Scientist: An arginine sits among glutamates and hydrophobic residues on the strands of this site. The target is an acyl-CoA thioesterase from Aliikangiella: MDAFNHINNTVYFRYFENARIEYFERTNINALMQKTKIGPILGETECKYLAPLTYPDKITVGAKVTEIKEKRFSQHYEVFSHKMNKVVAKGRGEIVYFNYADAQTCRIPDEILAAIDRLENQVAGER

The starting binder is a nanobody: QVQLQESGGGLVQAGGSLRLSCAASGNIFNIDIMGWYRQAPGKEREFVAAISRSGSTLYADSVKGRFTISRDNAKNTVYLQMNSLKPEDTAVYYCASLDADYWGQGTQVTVSS

Backbone model:
Amino acid sequence: MDAFNHINNTVYFRYFENARIEYFERTNINALMQKTKIGPILGETECKYLAPLTYPDKITVGAKVTEIKEKRFSQHYEVFSHKMNKVVAKGRGEIVYFNYADAQTCRIPDEILAAIDRLENQVAGER
Amino acid sequence: QVQLQESGGGLVQAGGSLRLSCAASGNIFNIDIMGWYRQAPGKEREFVAAISRSGSTLYADSVKGRFTISRDNAKNTVYLQMNSLKPEDTAVYYCASLDADYWGQGTQVTVSS
Repeated sequence: MDAFNHINNTVYFRYFENARIEYFERTNINALMQKTKIGPILGETECKYLAPLTYPDKITVGAKVTEIKEKRFSQHYEVFSHKMNKVVAKGRGEIVYFNYADAQTCRIPDEILAAIDRLENQVAGER
Repeated sequence: QVQLQESGGGLVQAGGSLRLSCAASGNIFNIDIMGWYRQAPGKEREFVAAISRSGSTLYADSVKGRFTISRDNAKNTVYLQMNSLKPEDTAVYYCASLDADYWGQGTQVTVSS
């Protein structure tokens, strides 16, 4: 378990978490969760390390939805190092939709699907 | 199919602790969320705790601060650490896959006063 260089691993997963939280806020996932008790649970995650970060550095973390299913969607993450001028890590997160009142998985609400579509089309136009 | 096998139940004095285990086997690739329900005699089954493959947790209000759910993904095993047990926690505890609706056979927990 501790044979890994966990300090570096932990840092990238925290970066992914920050990007995921911002994505949830921009798509109103958190607001709908408070109103309805229907919201996300993070399932499987992974990280592919391409280059090590060294401090200090300015980083940018991007998140986008790559696949949408009835009860879950997948996000792709990238960590860009401005010091190195390249992507240094890639990640994936599985977001499972859950009804917290019933303690069961559920369909992604149509309002959330529409919000994801709007955000992804906006981001795809920004280069 | 998925099989869920609970263990770790038993008799304990009020204020004591137990740790339940649930081992999952079979076609587990699509099982991201596992958890525990309990059923006391004459009552409906109620939710206790759940944990996702990433470690995100959810607890019923009645057990928050006393119970801790954890997961070993390499062993496909979920644990429920139950501390500060009360007679009201007496029930059959069922392991479940919340996203695929699989259930274990249950393990009895009895908390004597």

Each chain is numbered sequentially, with no antibody numbering scheme. What kind of evidence do we have?

Colleague: The structures and every effect on binding are computed by a model, and none is measured. Each round makes swaps in the best binder so far, the baseline.

Scientist: What does Ser56Phe do in CDR2?

Colleague: It is predicted to boost binding greatly. The model cannot place the starting nanobody reliably, but now it docks with Phe56 against target Ile41 and Tyr100. The ring probably covers a hydrophobic patch that serine is too small and polar to bury. This becomes the baseline.

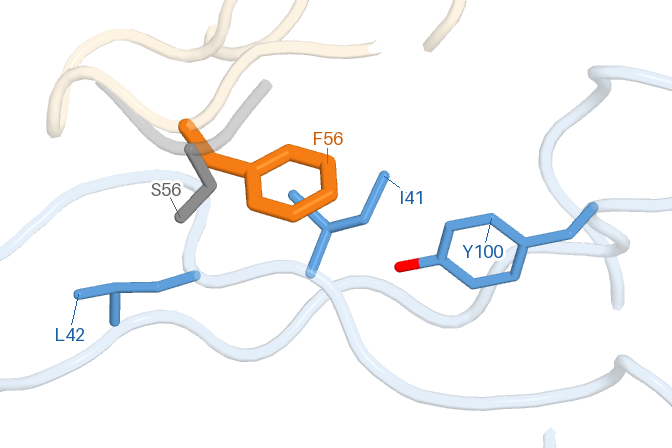
Ser56Phe, with the old side chain in gray, the new one in orange, and target Ile41, Leu42 and Tyr100 in blue. Dashes in these pictures mark polar contacts in a single prediction; only those that persist from model to model count as bonds in the text.

Scientist: And Arg53Asn, in the same loop?

Colleague: The modelled interaction gets weaker. Asparagine keeps the backbone hydrogen bond to target Gly43 and still touches Glu44, but the salt bridge to that glutamate goes, as does binder Ser54's contact with it. The positive charge seems useful, and Arg53 stays.

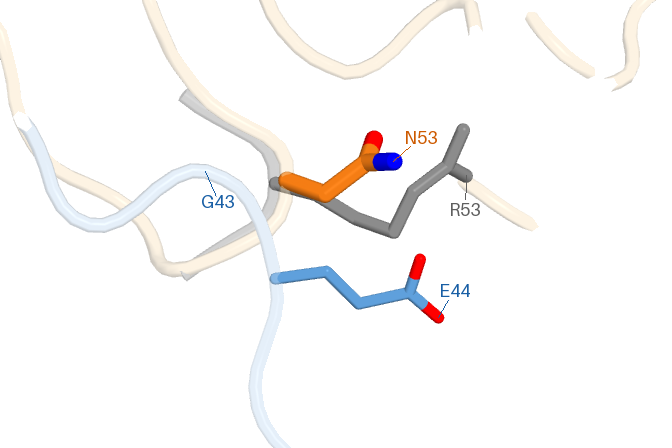
Arg53Asn beside target Gly43 and Glu44.

Scientist: What about Arg53Tyr and Ser54Thr, with Leu98Ile in CDR3?

Colleague: That design is far less likely to bind, by the model, and has no reliable placement. In the baseline, Arg53 and Ser54 bond to the backbone of target Gly43, while Leu98 rests on target Phe98. Lost charge or branching close to the backbone could hurt, but this round cannot separate the causes.

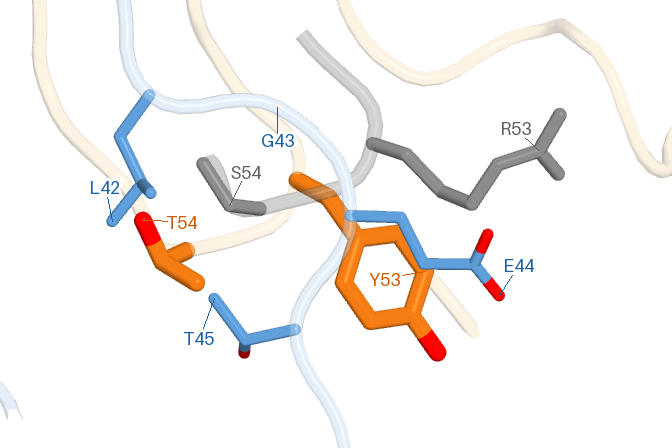
Ser54Thr and Arg53Tyr along target Leu42, Gly43, Glu44 and Thr45.

Scientist: How do Ser54Tyr, Phe56Tyr and Leu58Phe fare, all in CDR2?

Colleague: Together they are predicted to bind much worse, and the docking becomes uncertain. Ser54 lies close against the target strand, and Leu58 against target Phe98 and Tyr100. Rings may crowd either spot, or the added hydroxyl at 56 may suit its patch poorly.

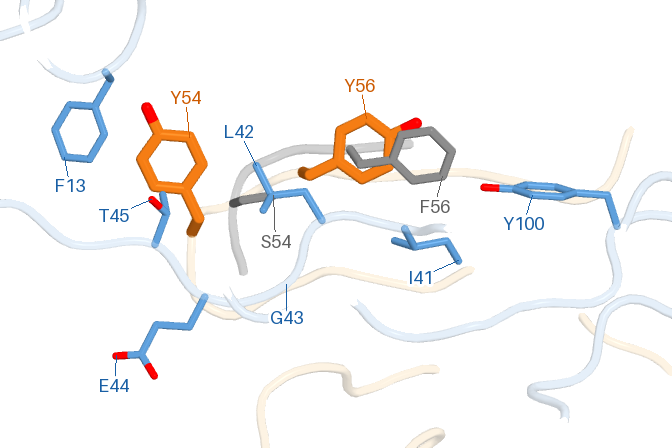
Ser54Tyr and Phe56Tyr near target Ile41, Leu42, Gly43, Glu44 and Tyr100.

Scientist: Suppose Leu58Phe comes with Ser54Met and Phe56Ile.

Colleague: Predicted binding diminishes sharply, again without a dependable complex. All the new side chains are hydrophobic, so greasiness alone appears insufficient. Both this round and the previous one enlarge 54 and 58, though neither isolates a culprit.

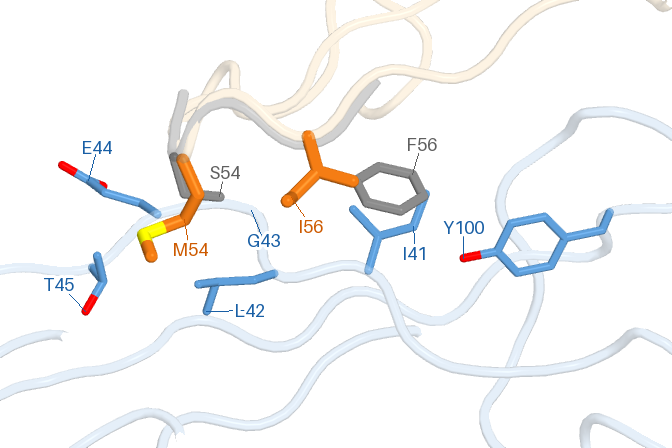
Phe56Ile and Ser54Met, overlaid on the earlier design's pose, with target Ile41, Leu42, Gly43, Glu44 and Tyr100.

Scientist: And Leu58Phe with Ser52Pro in CDR2 and Asp32Ala in CDR1?

Colleague: The model makes binding far less likely and finds no convincing arrangement. Alanine cannot keep Asp32's salt bridge to target Arg72, and proline cannot donate Ser52's hydrogen bond to the backbone of target Leu42. Any of the swaps could be responsible. The baseline still carries only Ser56Phe.

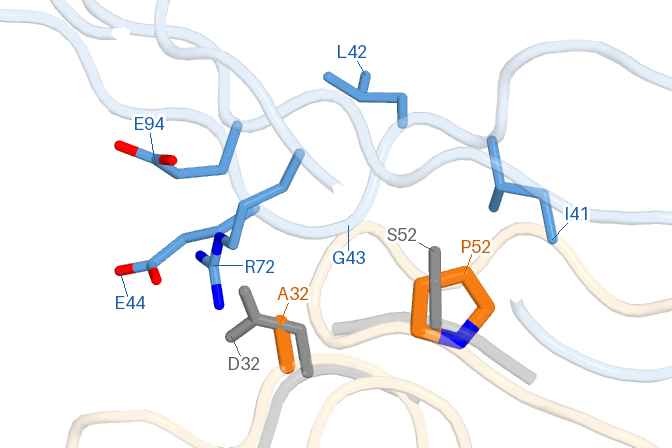
Asp32Ala and Ser52Pro with target Leu42, Gly43, Glu44 and Arg72.

Scientist: What happens with Phe29Ser in CDR1 plus Ser54Ala?

Colleague: The pair is predicted to bind better, and both swaps join the baseline. Position 29 has no consistent contact before or after. Ala54 gives up serine's hydrogen bond to target Leu42, while still nestling against Leu42 and Glu44 and bonding backbone to backbone with Gly43. The hydroxyl seems dispensable, but the contacts don't explain the gain.

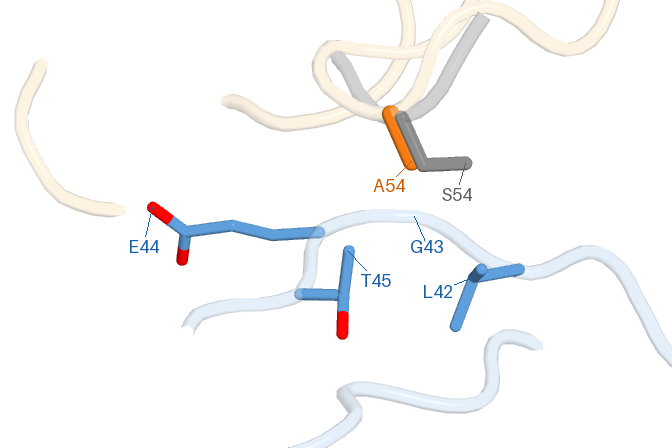
Ser54Ala beside target Leu42, Gly43, Glu44 and Thr45.

Scientist: What does Phe56Ser do in this new background?

Colleague: It is predicted to bind more weakly. Serine still touches target Ile41 but no longer reaches Tyr100, which suggests that the ring's value lies in spanning them. Phe56 is kept.

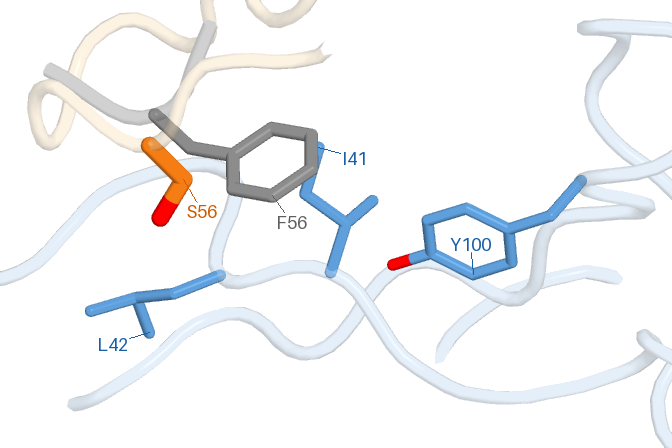
Phe56Ser with target Ile41, Leu42 and Tyr100.

Scientist: How about Asp32Tyr, with Asp99Tyr and Ala100Asp in CDR3?

Colleague: The modelled interaction gets much stronger. Both old aspartates form salt bridges with target Arg72, but Asp32 also sits near the like charge of target Glu44. Both tyrosines hydrogen-bond to Arg72 instead. Tyr32 spreads over target Gly43, Glu44, Arg72, Glu94 and Val96. Tyr99 lies against target Lys71, Arg72 and Val96, with a backbone hydrogen bond to Lys71. Binder position 100 makes no lasting contact either way. More buried surface and less repulsion plausibly explain the gain, and all three swaps carry forward.

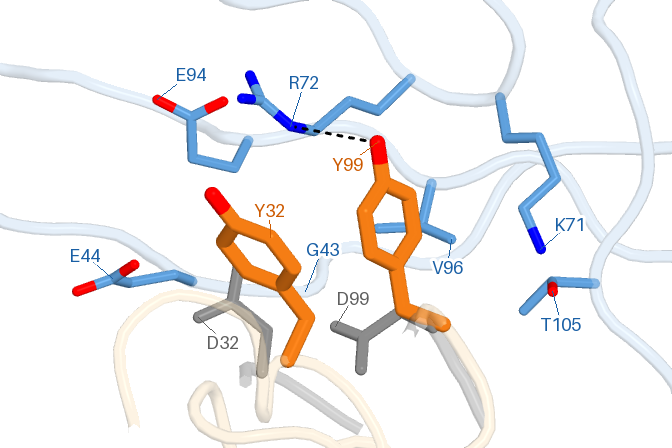
Asp32Tyr and Asp99Tyr among target Gly43, Glu44, Lys71, Arg72, Glu94 and Val96.

Scientist: Then Tyr32Asp together with Phe56Gly?

Colleague: That is predicted to bind far worse. Asp32 regains its salt bridge to target Arg72 but faces Glu44 again without the ring's broad packing, and binder Tyr99 loses its hydrogen bond to that arginine. Gly56 lets go of target Ile41 and Tyr100. Either region could account for the drop.

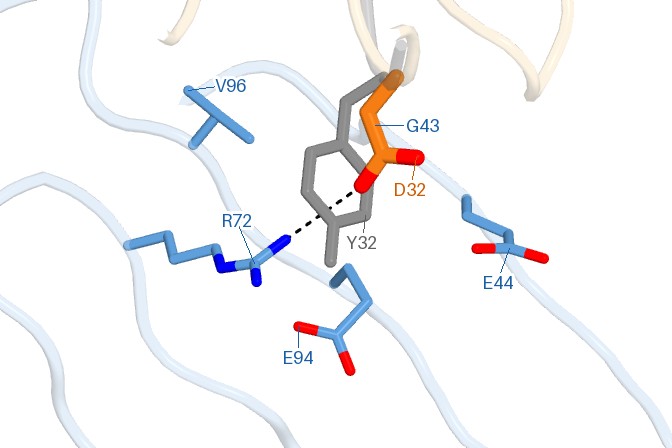
Tyr32Asp with target Gly43, Glu44, Arg72, Glu94 and Val96.

Scientist: What about Leu58Asn alone?

Colleague: Binding becomes far less likely, by the model, which can no longer settle the nanobody on the target. Asparagine is near leucine in size but polar, so the rings of target Phe98 and Tyr100 probably need a hydrophobic partner. Leu58 stays.

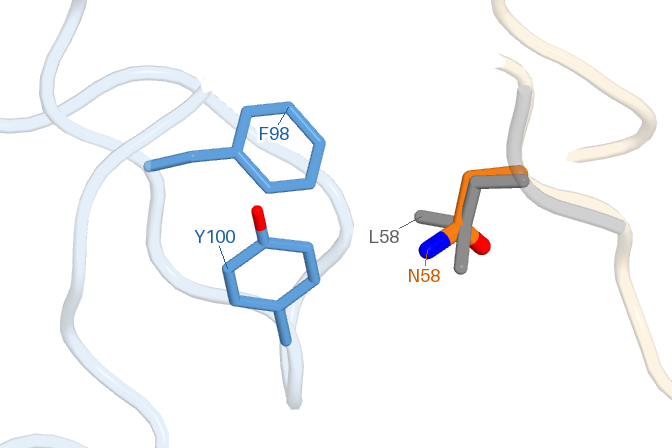
Leu58Asn beside target Phe98 and Tyr100.

Scientist: And Asn30Arg in CDR1, with Leu58Ile and Tyr99Asn?

Colleague: They are predicted to diminish binding greatly. Position 30, previously out of contact, gains a salt bridge to target Glu67 but approaches the positive Arg72. Ile58 keeps target Phe98 and loses Tyr100. Asn99 only grazes target Lys71, Val96 and Thr105, and binder Tyr32 loses its hydrogen bond to target Arg72. The new salt bridge apparently cannot offset all that.

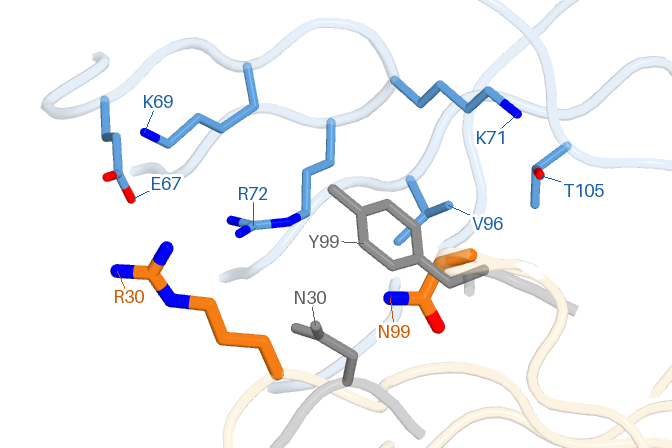
Tyr99Asn and Asn30Arg near target Glu67, Lys71, Arg72, Val96 and Thr105.

Scientist: What comes of Tyr32Arg with Arg53Trp?

Colleague: The modelled interaction is much weaker, with no trustworthy docking. Arg32 would bring positive charge beside target Arg72, albeit with glutamates nearby, and bulky Trp53 cannot form a salt bridge with target Glu44. Either may be at fault, and neither is kept.

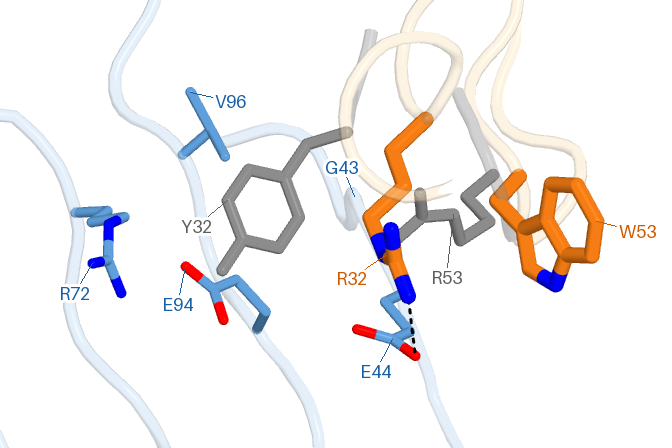
Tyr32Arg and Arg53Trp with target Gly43, Glu44, Arg72, Glu94 and Val96.

Scientist: How does Ile33Trp in CDR1 do with Phe56Val?

Colleague: It is predicted to bind far more weakly, and its position on the target is unresolved. Ile33 fits against target Ile41 and Val96, where tryptophan may be too large. Valine at 56 may also be too short to reach target Tyr100.

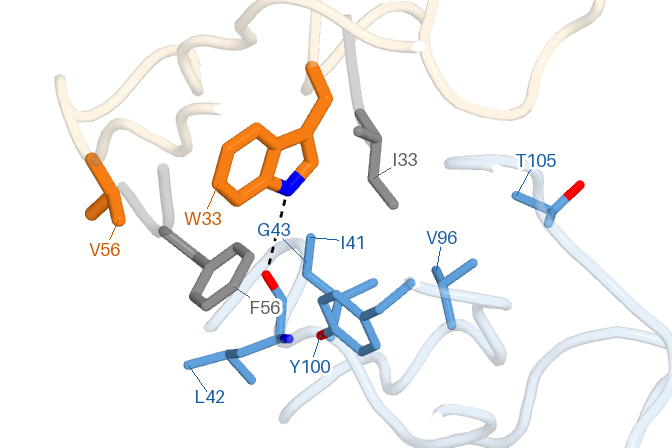
Ile33Trp and Phe56Val near target Ile41, Val96 and Tyr100.

Scientist: And Phe56Met with Tyr99Gly?

Colleague: This pair is predicted to bind worse. Met56 touches target Ile41 and Leu42 but misses Tyr100, and Gly99 merely brushes target Lys71 and Thr105. Binder Tyr32 and Leu98 lose their hydrogen bonds to the target, and Ile33 comes off target Ile41. A new hydrogen bond from framework Tyr37 to target Gln104 doesn't appear to compensate, so the baseline holds.

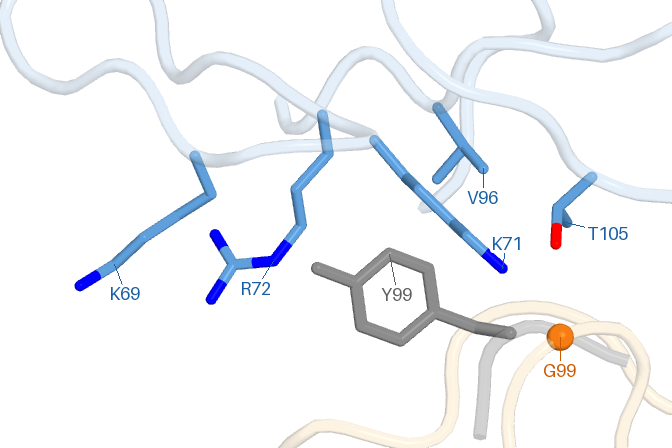
Tyr99Gly beside target Lys69, Lys71, Arg72, Val96 and Thr105.

Scientist: What does Tyr32Asp do by itself?

Colleague: It is predicted to diminish binding sharply, which isolates Tyr32's importance. Aspartate pairs with target Arg72 but gives up the ring's packing and sits near Glu44. Binder Arg53 also loses its salt bridge to that glutamate, and Tyr99 its hydrogen bond to the target arginine. Tyr32 seems to support its neighbours' contacts, and it stays.

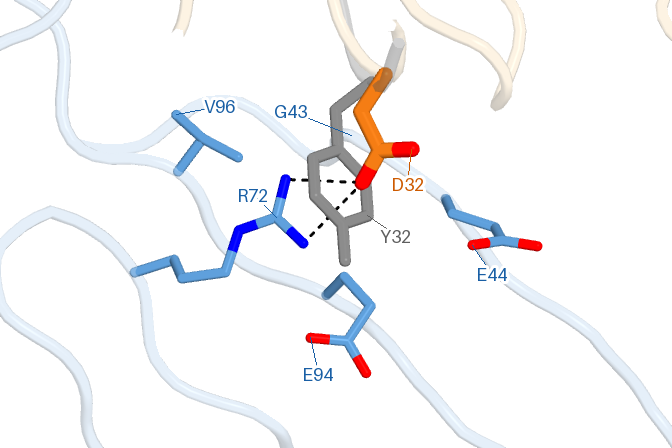
Tyr32Asp among target Gly43, Glu44, Arg72, Glu94 and Val96.

Scientist: What about Arg53His and Leu98Ser?

Colleague: The modelled interaction gets far weaker. Both positions keep their backbone hydrogen bonds, but His53 lacks the salt bridge to target Glu44, and Ser98 no longer leans on target Phe98. Binder Tyr32 also loses its bond to target Arg72, while Tyr99 loses its bond to target Lys71 and its packing against Val96. Backbone bonds alone seem insufficient at the swapped positions.

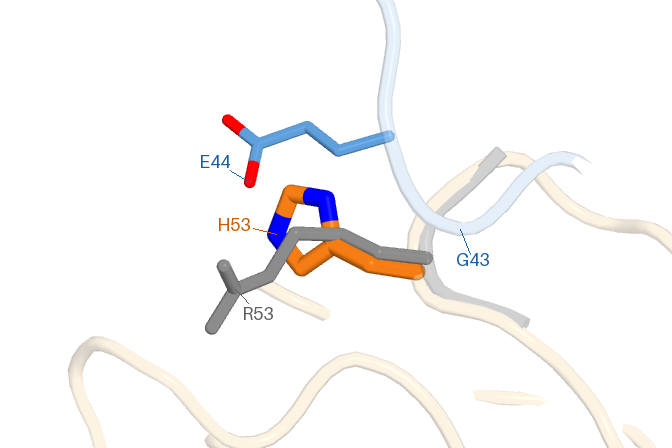
Arg53His beside target Gly43 and Glu44.

Scientist: And Ser52Gly?

Colleague: That design is much less likely to bind, by the model, and cannot be placed with confidence. Ser52 hydrogen-bonds to the backbone of target Leu42 and touches Gly43. Glycine removes the hydroxyl and may loosen CDR2, so the serine is retained.

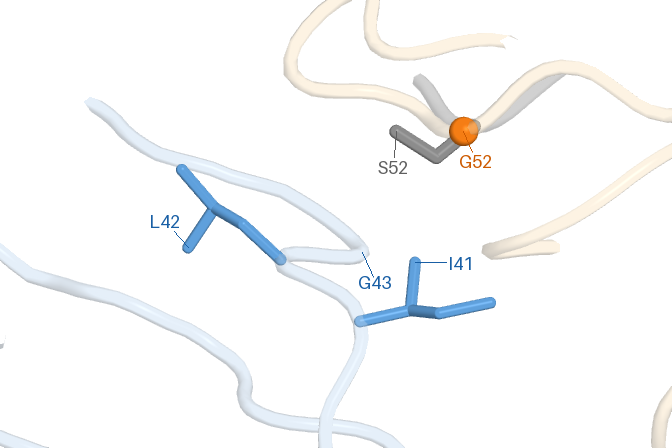
Ser52Gly, overlaid on the earlier design's pose, with target Ile41, Leu42 and Gly43.

Scientist: Which design comes out best overall?

Colleague: The one carrying Phe29Ser, Asp32Tyr, Ser54Ala, Ser56Phe, Asp99Tyr and Ala100Asp. It is predicted to bind far more tightly than the start, with a confidently modelled interface. Its sequence is: QVQLQESGGGLVQAGGSLRLSCAASGNISNIYIMGWYRQAPGKEREFVAAISRAGFTLYADSVKGRFTISRDNAKNTVYLQMNSLKPEDTAVYYCASLYDDYWGQGTQVTVSS

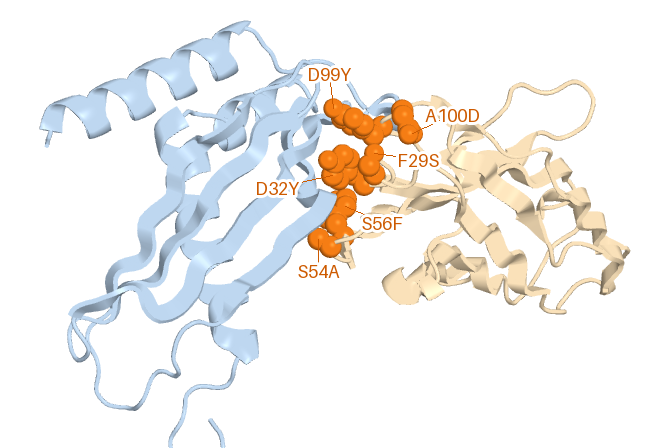
The whole final complex, with the target in pale blue, the binder in pale orange, and side chains that differ from the start as orange spheres.

Scientist: So what does this target want from a binder?

Colleague: The predictions favor tyrosines at binder positions 32 and 99, hydrogen-bonding to target Arg72 while covering Val96 and its surroundings. The evidence is firmer for 32, since 99 never changes alone.

Along the target strand from Leu42 to Glu44, they favor serine at binder position 52 for its hydrogen bond, arginine at 53 for its salt bridge, and probably a small residue at 54.

The target's hydrophobic surface at Ile41, Phe98 and Tyr100 is best met by binder Phe56 and Leu58. Binder Ile33 and Leu98 add packing, and framework Tyr37 and Phe47 meet target Ala103, though none of these is tested singly.

The predictions argue against aspartate at binder position 32 despite its salt bridge, against glycine at 52, against losing the charge at 53, and against small polar residues at 56 or 58. Extra bulk at 33, 54 or 58 and shrinking 99 also look unfavorable, though only from combined swaps.